# Editing an antibody Fv against SpoVG

Target, the putative septation protein SpoVG: MKITDVRVRKLTEEGKMKCIVSITFDNLFVVHDIKVIEGHNGLFIAMPSRKVGEGNFRDIAHPINAEMRQVLEDAVLQAYHEALVQWEVAAE

Starting Fv, with VH and VL each numbered sequentially: VH: QVQLVQSGAEVKKPGASVKVSCKASGYTFTKYLMHWVRQAPGQGLEWMGYIYPKLPHAKYNEKFRGKATMTSDTSASTAYMELSSLRSDDTAVYYCARLSYATYALDYWGQGTTVTVSS VL: DIVMTQSPSTLSASVGDRVTITCKASQDNGRFRAWYQQKPGKAPKLLISDVSSLQSGVPSRFSGSGSGTEFTLTISSLQPDDFATYFCQQSSLFRITFGQGTKLEIK

This is the structural model for those sequences.
Amino acid sequence: MKITDVRVRKLTEEGKMKCIVSITFDNLFVVHDIKVIEGHNGLFIAMPSRKVGEGNFRDIAHPINAEMRQVLEDAVLQAYHEALVQWEVAAE
Amino acid sequence: QVQLVQSGAEVKKPGASVKVSCKASGYTFTKYLMHWVRQAPGQGLEWMGYIYPKLPHAKYNEKFRGKATMTSDTSASTAYMELSSLRSDDTAVYYCARLSYATYALDYWGQGTTVTVSS
Amino acid sequence: DIVMTQSPSTLSASVGDRVTITCKASQDNGRFRAWYQQKPGKAPKLLISDVSSLQSGVPSRFSGSGSGTEFTLTISSLQPDDFATYFCQQSSLFRITFGQGTKLEIK
């Protein structure tokens, strides 16, 4: 199962949520609403989730091991920062 | 197993140019910014700029605009930094280093390339 | 332009001492601060990222803290292997600024 496309859907300059991303796997399956979040220990990703109880949320889609989580995070953070570089180019 | 291996030491005369290479392995070269950092003898670290190989796009510290040119060869996973019109005060160790997107710290460094400019 | 001022410039201490190195930034641009260790003839090594996060393999005697424009590196019990020059860093997006360095000398 291979990441074949990563698209930044929304960039924000304010607050802890930095962007919203969609990931396509094997050119066949897409996961929407992956977010880049600024936390206390740097940037991380949040998977799309739904409310399942009082103040409780469950990820709709998520990596099941550390290796796949790292692959997803690297791909999403790379796409976010590429979008920032492209924004710098456009402003020049 | 991320590794950045730089080209060897260079001795140049004033007015010459030098091109330092930085070969990356253990990660996807085009996905990360590569920074260049200068350290003159007995001095601190000085940020020179970066290249993003995928586009490509280079951004320079204003102090080094016109002095340094940053390029890359994506097929060789290699970044380059060229210094033009060398002067004796360009004598320094030059490092390449990779930026972490999570923390904006330089997490992996090349071993450094000593450039000596003498008459 | 961000200016990073590091103090002290040189610090002499004995094995077992607790030492603190301070870095002051001219502007607060978030929490993207780091500390590096450099031994003679070697490339810098990242110790601490994002103010207080220890890099893998860095001994727990190293710690970082701070907020606003001031942040610190602390070595709780100095070891012989810790003599080196230490640099702080702040990032504004992809632009990096280093402090001038602190040489830590061990007797």

Every structure and every effect on binding described here came from computation, not from an experiment.

## 1. VH A102T

Computationally, the binder carrying VH A102T bound far less favorably than the starting design, which was kept. VH Ala102, in CDR-H3, had formed a backbone-to-backbone hydrogen bond with target Leu43, but the threonine variant could not be placed reliably on the target. Threonine has the same backbone groups to offer, so that contact alone did not explain the drop.

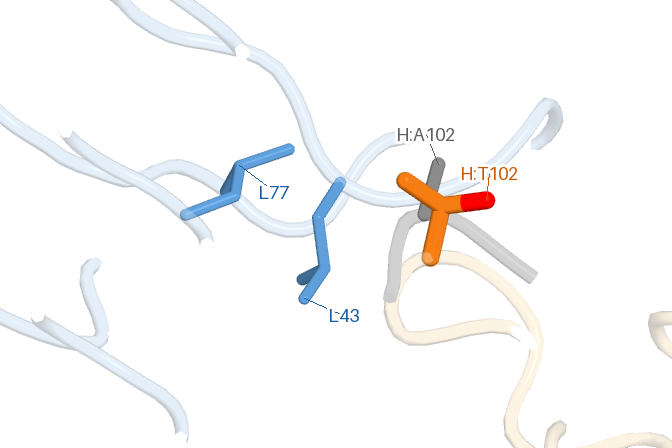
VH A102T beside target Leu43 and Leu77, with the old side chain in gray, the new one in orange and target residues in blue. In every panel, a dashed line is a polar contact in that particular model; the text counts only contacts that most of the models share.

## 2. VH K31N, VH K54R and VL R31N

Together, VH K31N, VH K54R and VL R31N left the predicted hold on the target about as it was, and were not adopted. VH Asn31 rested against target Gln78, as the lysine had. VH Arg54, still positive, preserved the salt bridge to target Glu82, though not the accompanying packing. Neither residue at VL position 31 made a lasting contact.

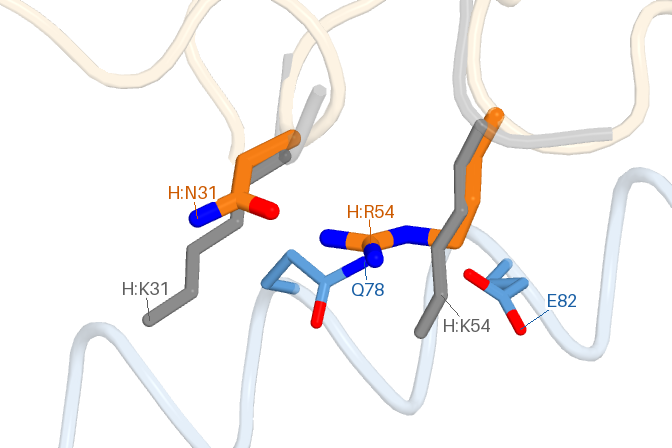
VH K54R and K31N with target Gln78 and Glu82.

## 3. VH Y32D, VH Y52F and VL S53I

With VH Y32D, VH Y52F and VL S53I, the modelled interaction lost a great deal of strength against the starting design, and no dependable binding geometry emerged. VH Tyr32 had grazed target Asp74, so an aspartate there may have been repelled. The other edits removed hydroxyls that had hydrogen-bonded VH Tyr52 to target Gln78 and VL Ser53 to target Asn41. No single edit could be blamed, and all were dropped.

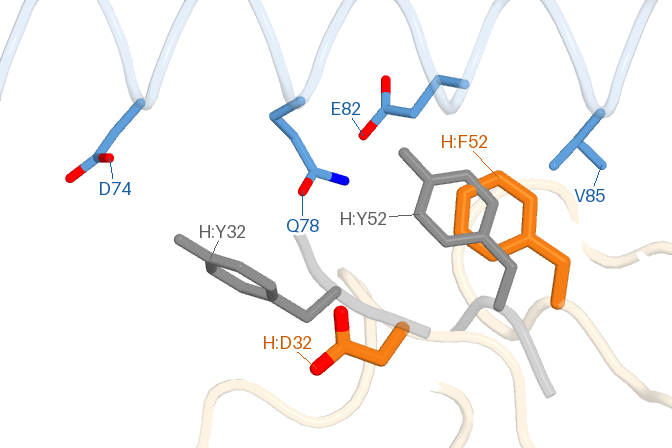
VH Y52F and Y32D with target Asp74, Gln78, Glu82 and Val85.

## 4. VL F94L

VL F94L was predicted to reduce affinity, so the starting design stayed. In CDR-L3, VL Phe94 had lain against His81, Leu84 and Val85 of the target helix. The smaller leucine reached only the last two, and VH Tyr104 lost its hydrogen bond to target His81. Although VH Leu33 picked up a contact with that histidine, the aromatic ring seemed the better fit for this patch.

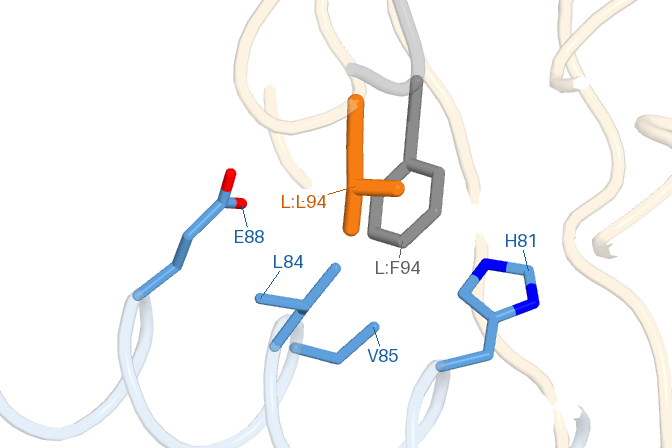
VL F94L with target His81, Leu84, Val85 and Glu88.

## 5. VL S53N

The binder carrying VL S53N was computed to bind less favorably than the starting design and was set aside. VL Ser53, in CDR-L2, had hydrogen-bonded to target Asn41, whereas the longer asparagine only brushed it. In this setting, losing that bond may have outweighed a new contact between VH Leu55 and target Val85.

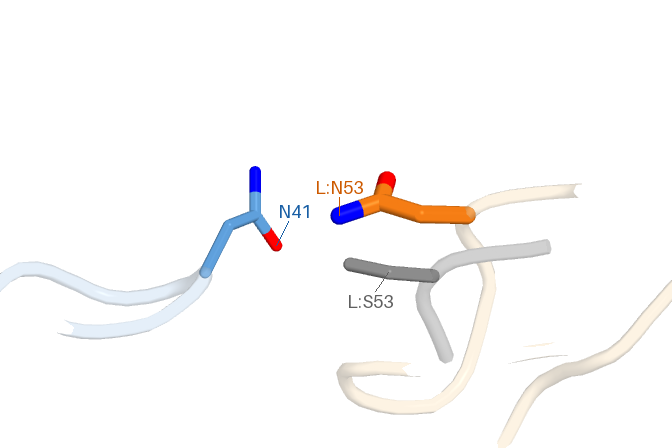
VL S53N beside target Asn41.

## 6. VH K31N, VL N29F and VL S91A

Combining VH K31N, VL N29F and VL S91A made the predicted hold much tighter, and this variant became the best design so far. VH Asn31 kept the lysine's contact with target Gln78, and neither VL position engaged the target steadily before or after. Elsewhere, VH His57 gained a hydrogen bond to target Glu88.

Contacts at the edited sites did not explain so large a gain. An indirect effect on loop shape was possible, but no edit was isolated, and all three were carried forward.

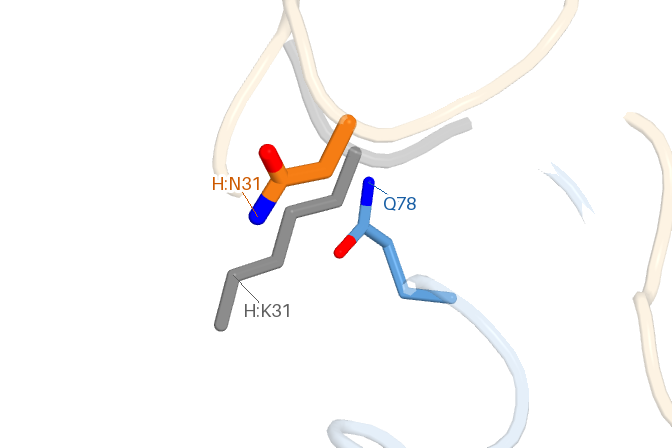
VH K31N beside target Gln78.

## 7. VL F94L

The modelled interaction of the VL F94L variant lost much strength against the new best design, so phenylalanine stayed. Leucine again gave up target His81, this time reaching target Glu88. Hydrogen bonds from VH Tyr104 to target His81 and from VH His57 to target Glu88 disappeared, and VL Asp50 came close to the like-charged target Glu38. Losing the same histidine contacts in two backgrounds suggested that the ring helped organize that part of the interface.

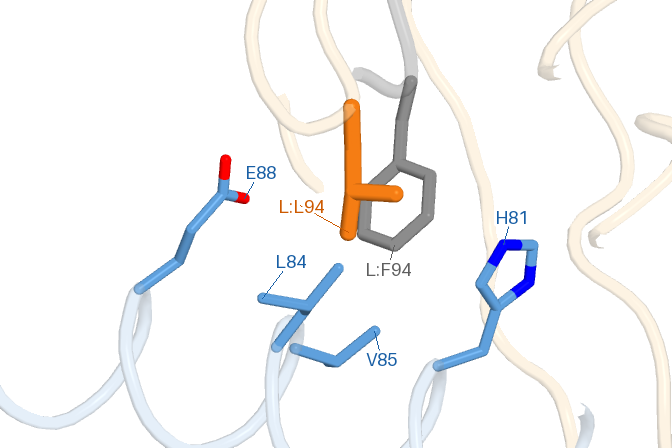
VL F94L among target His81, Leu84, Val85 and Glu88.

## 8. VH L55N

VH L55N was, by prediction, a strongly affinity-reducing edit and was not kept. VH Leu55, in CDR-H2, had leaned on target Gln86; with asparagine, the model settled on no trustworthy arrangement of the complex. The two side chains are similar in size, which hinted that nonpolar character mattered here, although one contact hardly accounted for the scale of the loss.

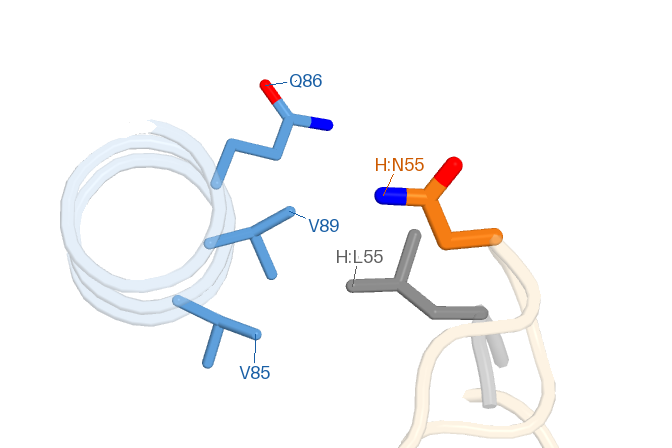
VH L55N with target Val85, Gln86 and Val89.

## 9. VH K54R, VH Y104H and VL R31N

Computationally, the binder with VH K54R, VH Y104H and VL R31N bound less favorably than the best design so far, which stood. VH Arg54 kept the salt bridge to target Glu82 but lost the packing. VH His104 still hydrogen-bonded to target His81, yet no longer reached target Leu43.

In this background VL Arg31 had formed a salt bridge with target Glu38, which the neutral asparagine merely skimmed, and VL Phe32 also lost contact with that glutamate. Any of these losses could have contributed.

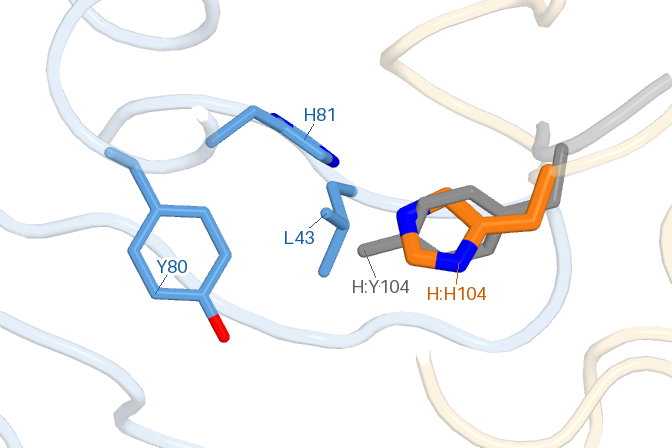
VH Y104H with target Leu43, Tyr80 and His81.

## 10. VH L55I, H57R and Y104N

The VH edits L55I, H57R and Y104N left the predicted hold far looser than that of the best design so far, and were discarded. Previously, VH Leu55 had met target Gln86, VH His57 had engaged target Val85, Glu88 and Val89, and VH Tyr104 had spanned target Leu43 and His81. Replacing two rings with flexible polar side chains may have cost packing, but the variant's placement was too uncertain to show new contacts.

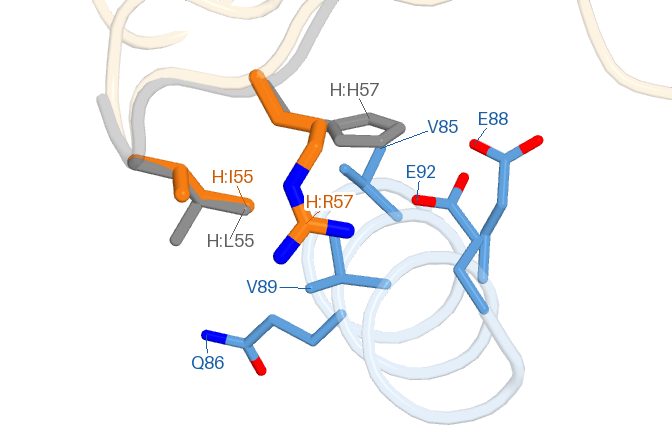
VH H57R and L55I, overlaid on the earlier design's pose, with target Val85, Gln86, Glu88, Val89 and Glu92.

## 11. VL S53N

The computed interaction of the VL S53N variant kept roughly the strength of the best design so far, and serine was retained. Here VL Ser53 had made only glancing contact with target Asn41, while asparagine nestled against that residue and hydrogen-bonded to its backbone. Unlike in variant 5, there was no serine hydrogen bond to lose, which may explain why the same edit fared differently.

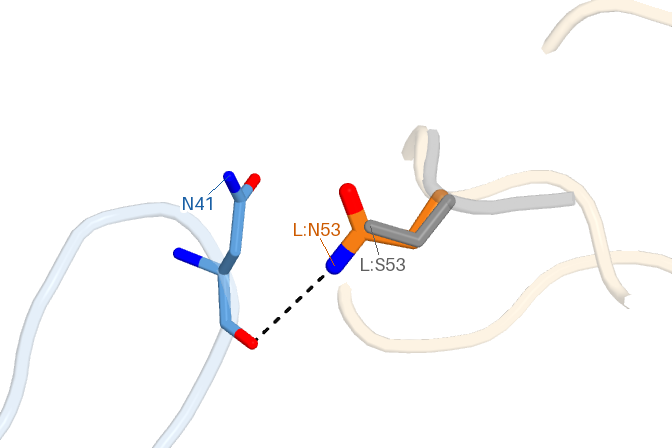
VL S53N next to target Asn41.

## 12. VH N31D, VH Y101F and VL F94L

The combination of VH N31D, VH Y101F and VL F94L reduced predicted affinity relative to the best design so far and was rejected. VH Asp31 let go of target Gln78. VH Tyr101 had covered target Leu77, Gln78 and His81, but phenylalanine held only the histidine, and VL Leu94 held only target Leu84. The binder also shifted, rearranging its CDR-H2 contacts. Since VL F94L had been harmful alone, the cost of the VH edits remained unclear.

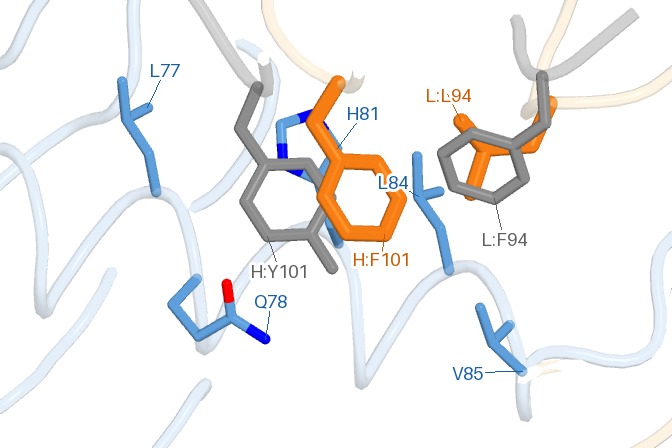
VL F94L and VH Y101F with target Leu77, Gln78, His81, Leu84 and Val85.

## 13. VL D50Y

In the calculation, the binder carrying VL D50Y bound far more favorably than the best design so far and replaced it. VL Asp50, in CDR-L2, had contacted only target Asn41. Tyrosine lay along target Glu38, His40, Asn41 and Gly42, and hydrogen-bonded to target Glu38 and the backbone of target Gly39.

As the sole edit, it earned the credit. The broad ring and its hydroxyl probably suited this glycine-containing loop, whose backbone is accessible, and removing a negative charge near target Glu38 may also have helped.

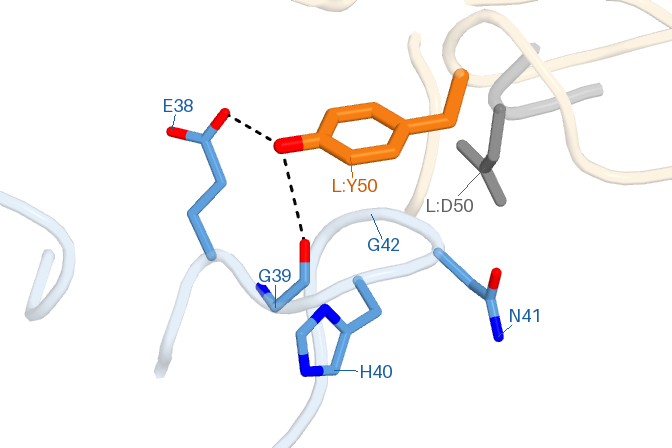
VL D50Y with target Glu38, Gly39, His40, Asn41 and Gly42.

## 14. VH Y50R

VH Y50R left the predicted hold about level with the new best design and was not taken forward. The hydrogen bond from VH Tyr50 to target Glu88 became a salt bridge, and VH Leu55 regained contact with target Gln86. Charged groups pay a price for shedding water when they pair, which may be why the salt bridge brought no clear advantage.

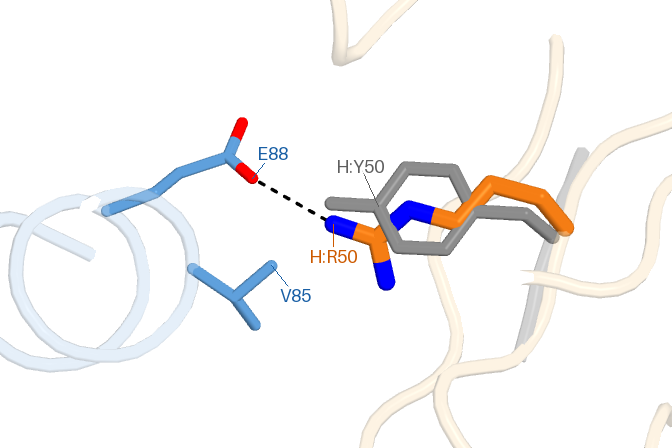
VH Y50R with target Val85 and Glu88.

## 15. VH H57I, VH Y101L and VL Y50D

With VH H57I, VH Y101L and VL Y50D, the modelled interaction lost strength against the best design so far, which remained in place. VH Ile57 kept target Val89 but lost Val85, and VH Leu101 kept target His81 but lost Leu77 and Gln78. The restored VL Asp50 found no stable partner. The binder shifted, and the backbone bond between VH Ala102 and target Leu43 broke. Undoing VL D50Y probably contributed, though its share could not be separated.

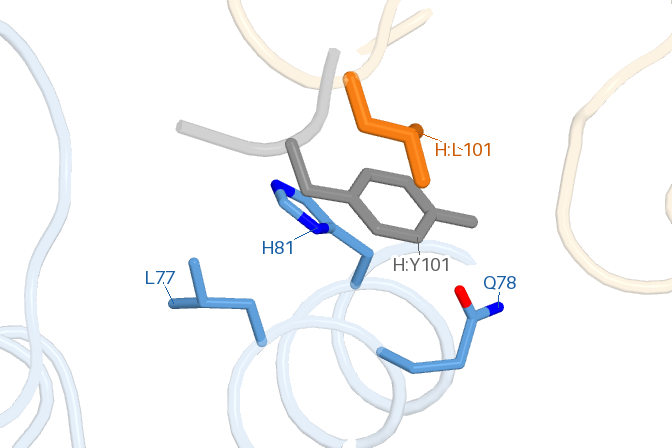
VH Y101L with target Leu77, Gln78 and His81.

## 16. VH Y52F, A102T and Y104H

The VH edits Y52F, A102T and Y104H were together predicted to be about affinity-neutral, leaving the best design so far unchanged. VH Phe52 stayed against target Glu82 and Val85 but lost the tyrosine's hydrogen bonds to target Gln78 and Glu82. New bonds from VH Asn31 and VH Tyr32 to that glutamine may have compensated. VH His104 again kept target His81 and lost Leu43.

VH Thr102 preserved the backbone bond to target Leu43. Its large penalty in variant 1 therefore seemed to depend on the surrounding sequence.

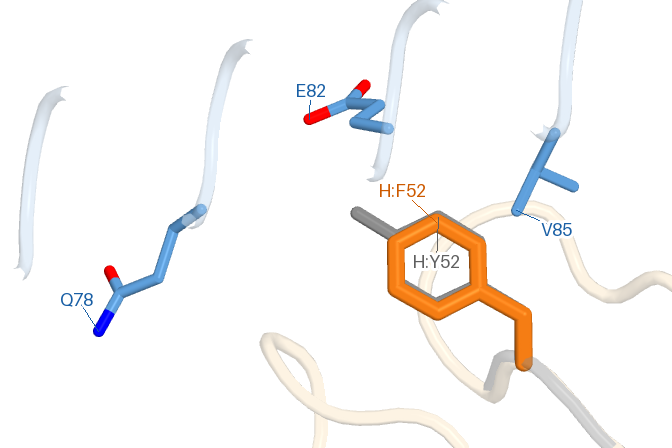
VH Y52F with target Gln78, Glu82 and Val85.

## 17. VH Y52H, H57F and A102F

Computationally, the binder carrying VH Y52H, H57F and A102F bound far less favorably than the best design so far and was dropped. VH His52 kept the tyrosine's packing but lost its hydrogen bonds, while VH Phe57 still met target Val85 and Val89. VH Phe102 retained the backbone bond and added contacts with target Glu73 and Leu77. The contacts did not readily explain so large a loss, since variant 16 had tolerated losing the same hydrogen bonds; strain from the bulkier rings was one possibility.

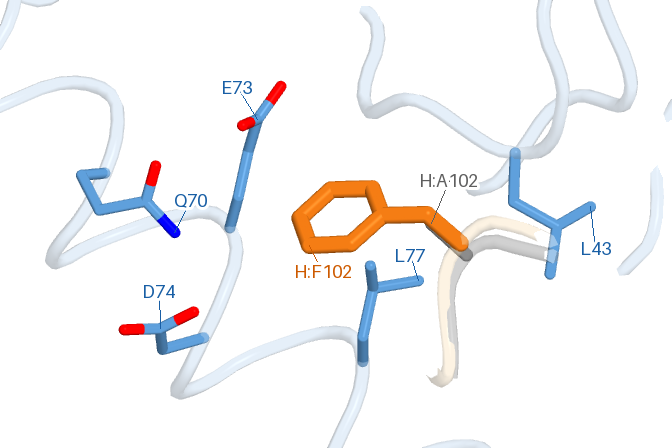
VH A102F with target Leu43, Gln70, Glu73, Asp74 and Leu77.

## The final design and what SpoVG wanted from a binder

The best design overall was variant 13, which carried VH K31N with VL N29F, D50Y and S91A. Its interface was modelled with confidence, and it was predicted to bind far better than the start.

Final sequence: VH: QVQLVQSGAEVKKPGASVKVSCKASGYTFTNYLMHWVRQAPGQGLEWMGYIYPKLPHAKYNEKFRGKATMTSDTSASTAYMELSSLRSDDTAVYYCARLSYATYALDYWGQGTTVTVSS VL: DIVMTQSPSTLSASVGDRVTITCKASQDFGRFRAWYQQKPGKAPKLLISYVSSLQSGVPSRFSGSGSGTEFTLTISSLQPDDFATYFCQQASLFRITFGQGTKLEIK

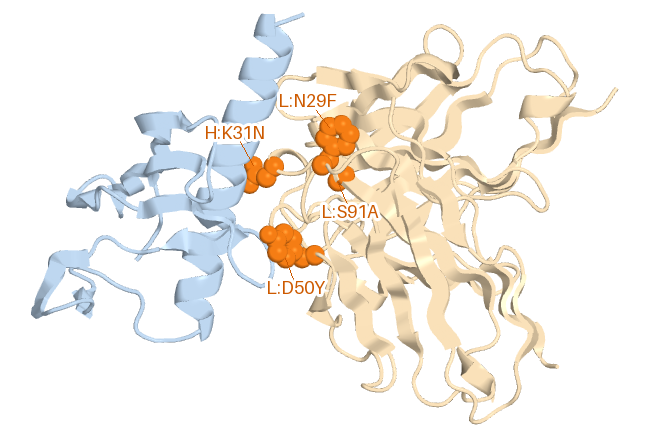
The whole final complex, with the target in pale blue, the binder in pale orange and side chains that differ from the start as orange spheres.

The predictions favored aromatic side chains on two target surfaces. On the stretch from target Glu38 to Gly42, the clearest preference was for tyrosine over aspartate at VL position 50, offering a broad ring and hydrogen bonds without negative charge. On the target helix, it was for VL Phe94 across target His81, Leu84 and Val85. VH Tyr101 and Tyr104 also gathered around that histidine, while the small VH Ala102 bonded through its backbone to target Leu43.

CDR-H2 covered the rest of the helix, with rings at VH positions 52 and 57 against the target's valines, a positive side chain at VH position 54 for target Glu82, and either tyrosine or arginine at VH position 50 for target Glu88. The predictions also favored keeping VH Asn31, VL Phe29 and VL Ala91 as a set, although their separate roles were unresolved.

They argued against leucine at VL position 94 and asparagine at VH position 55, and against combinations that thinned the contacts of VH Tyr101 or removed the rings at VH positions 57 and 104. VH A102T and VL S53N were costly in one setting and tolerated in another, so neither could be assumed safe in a new design.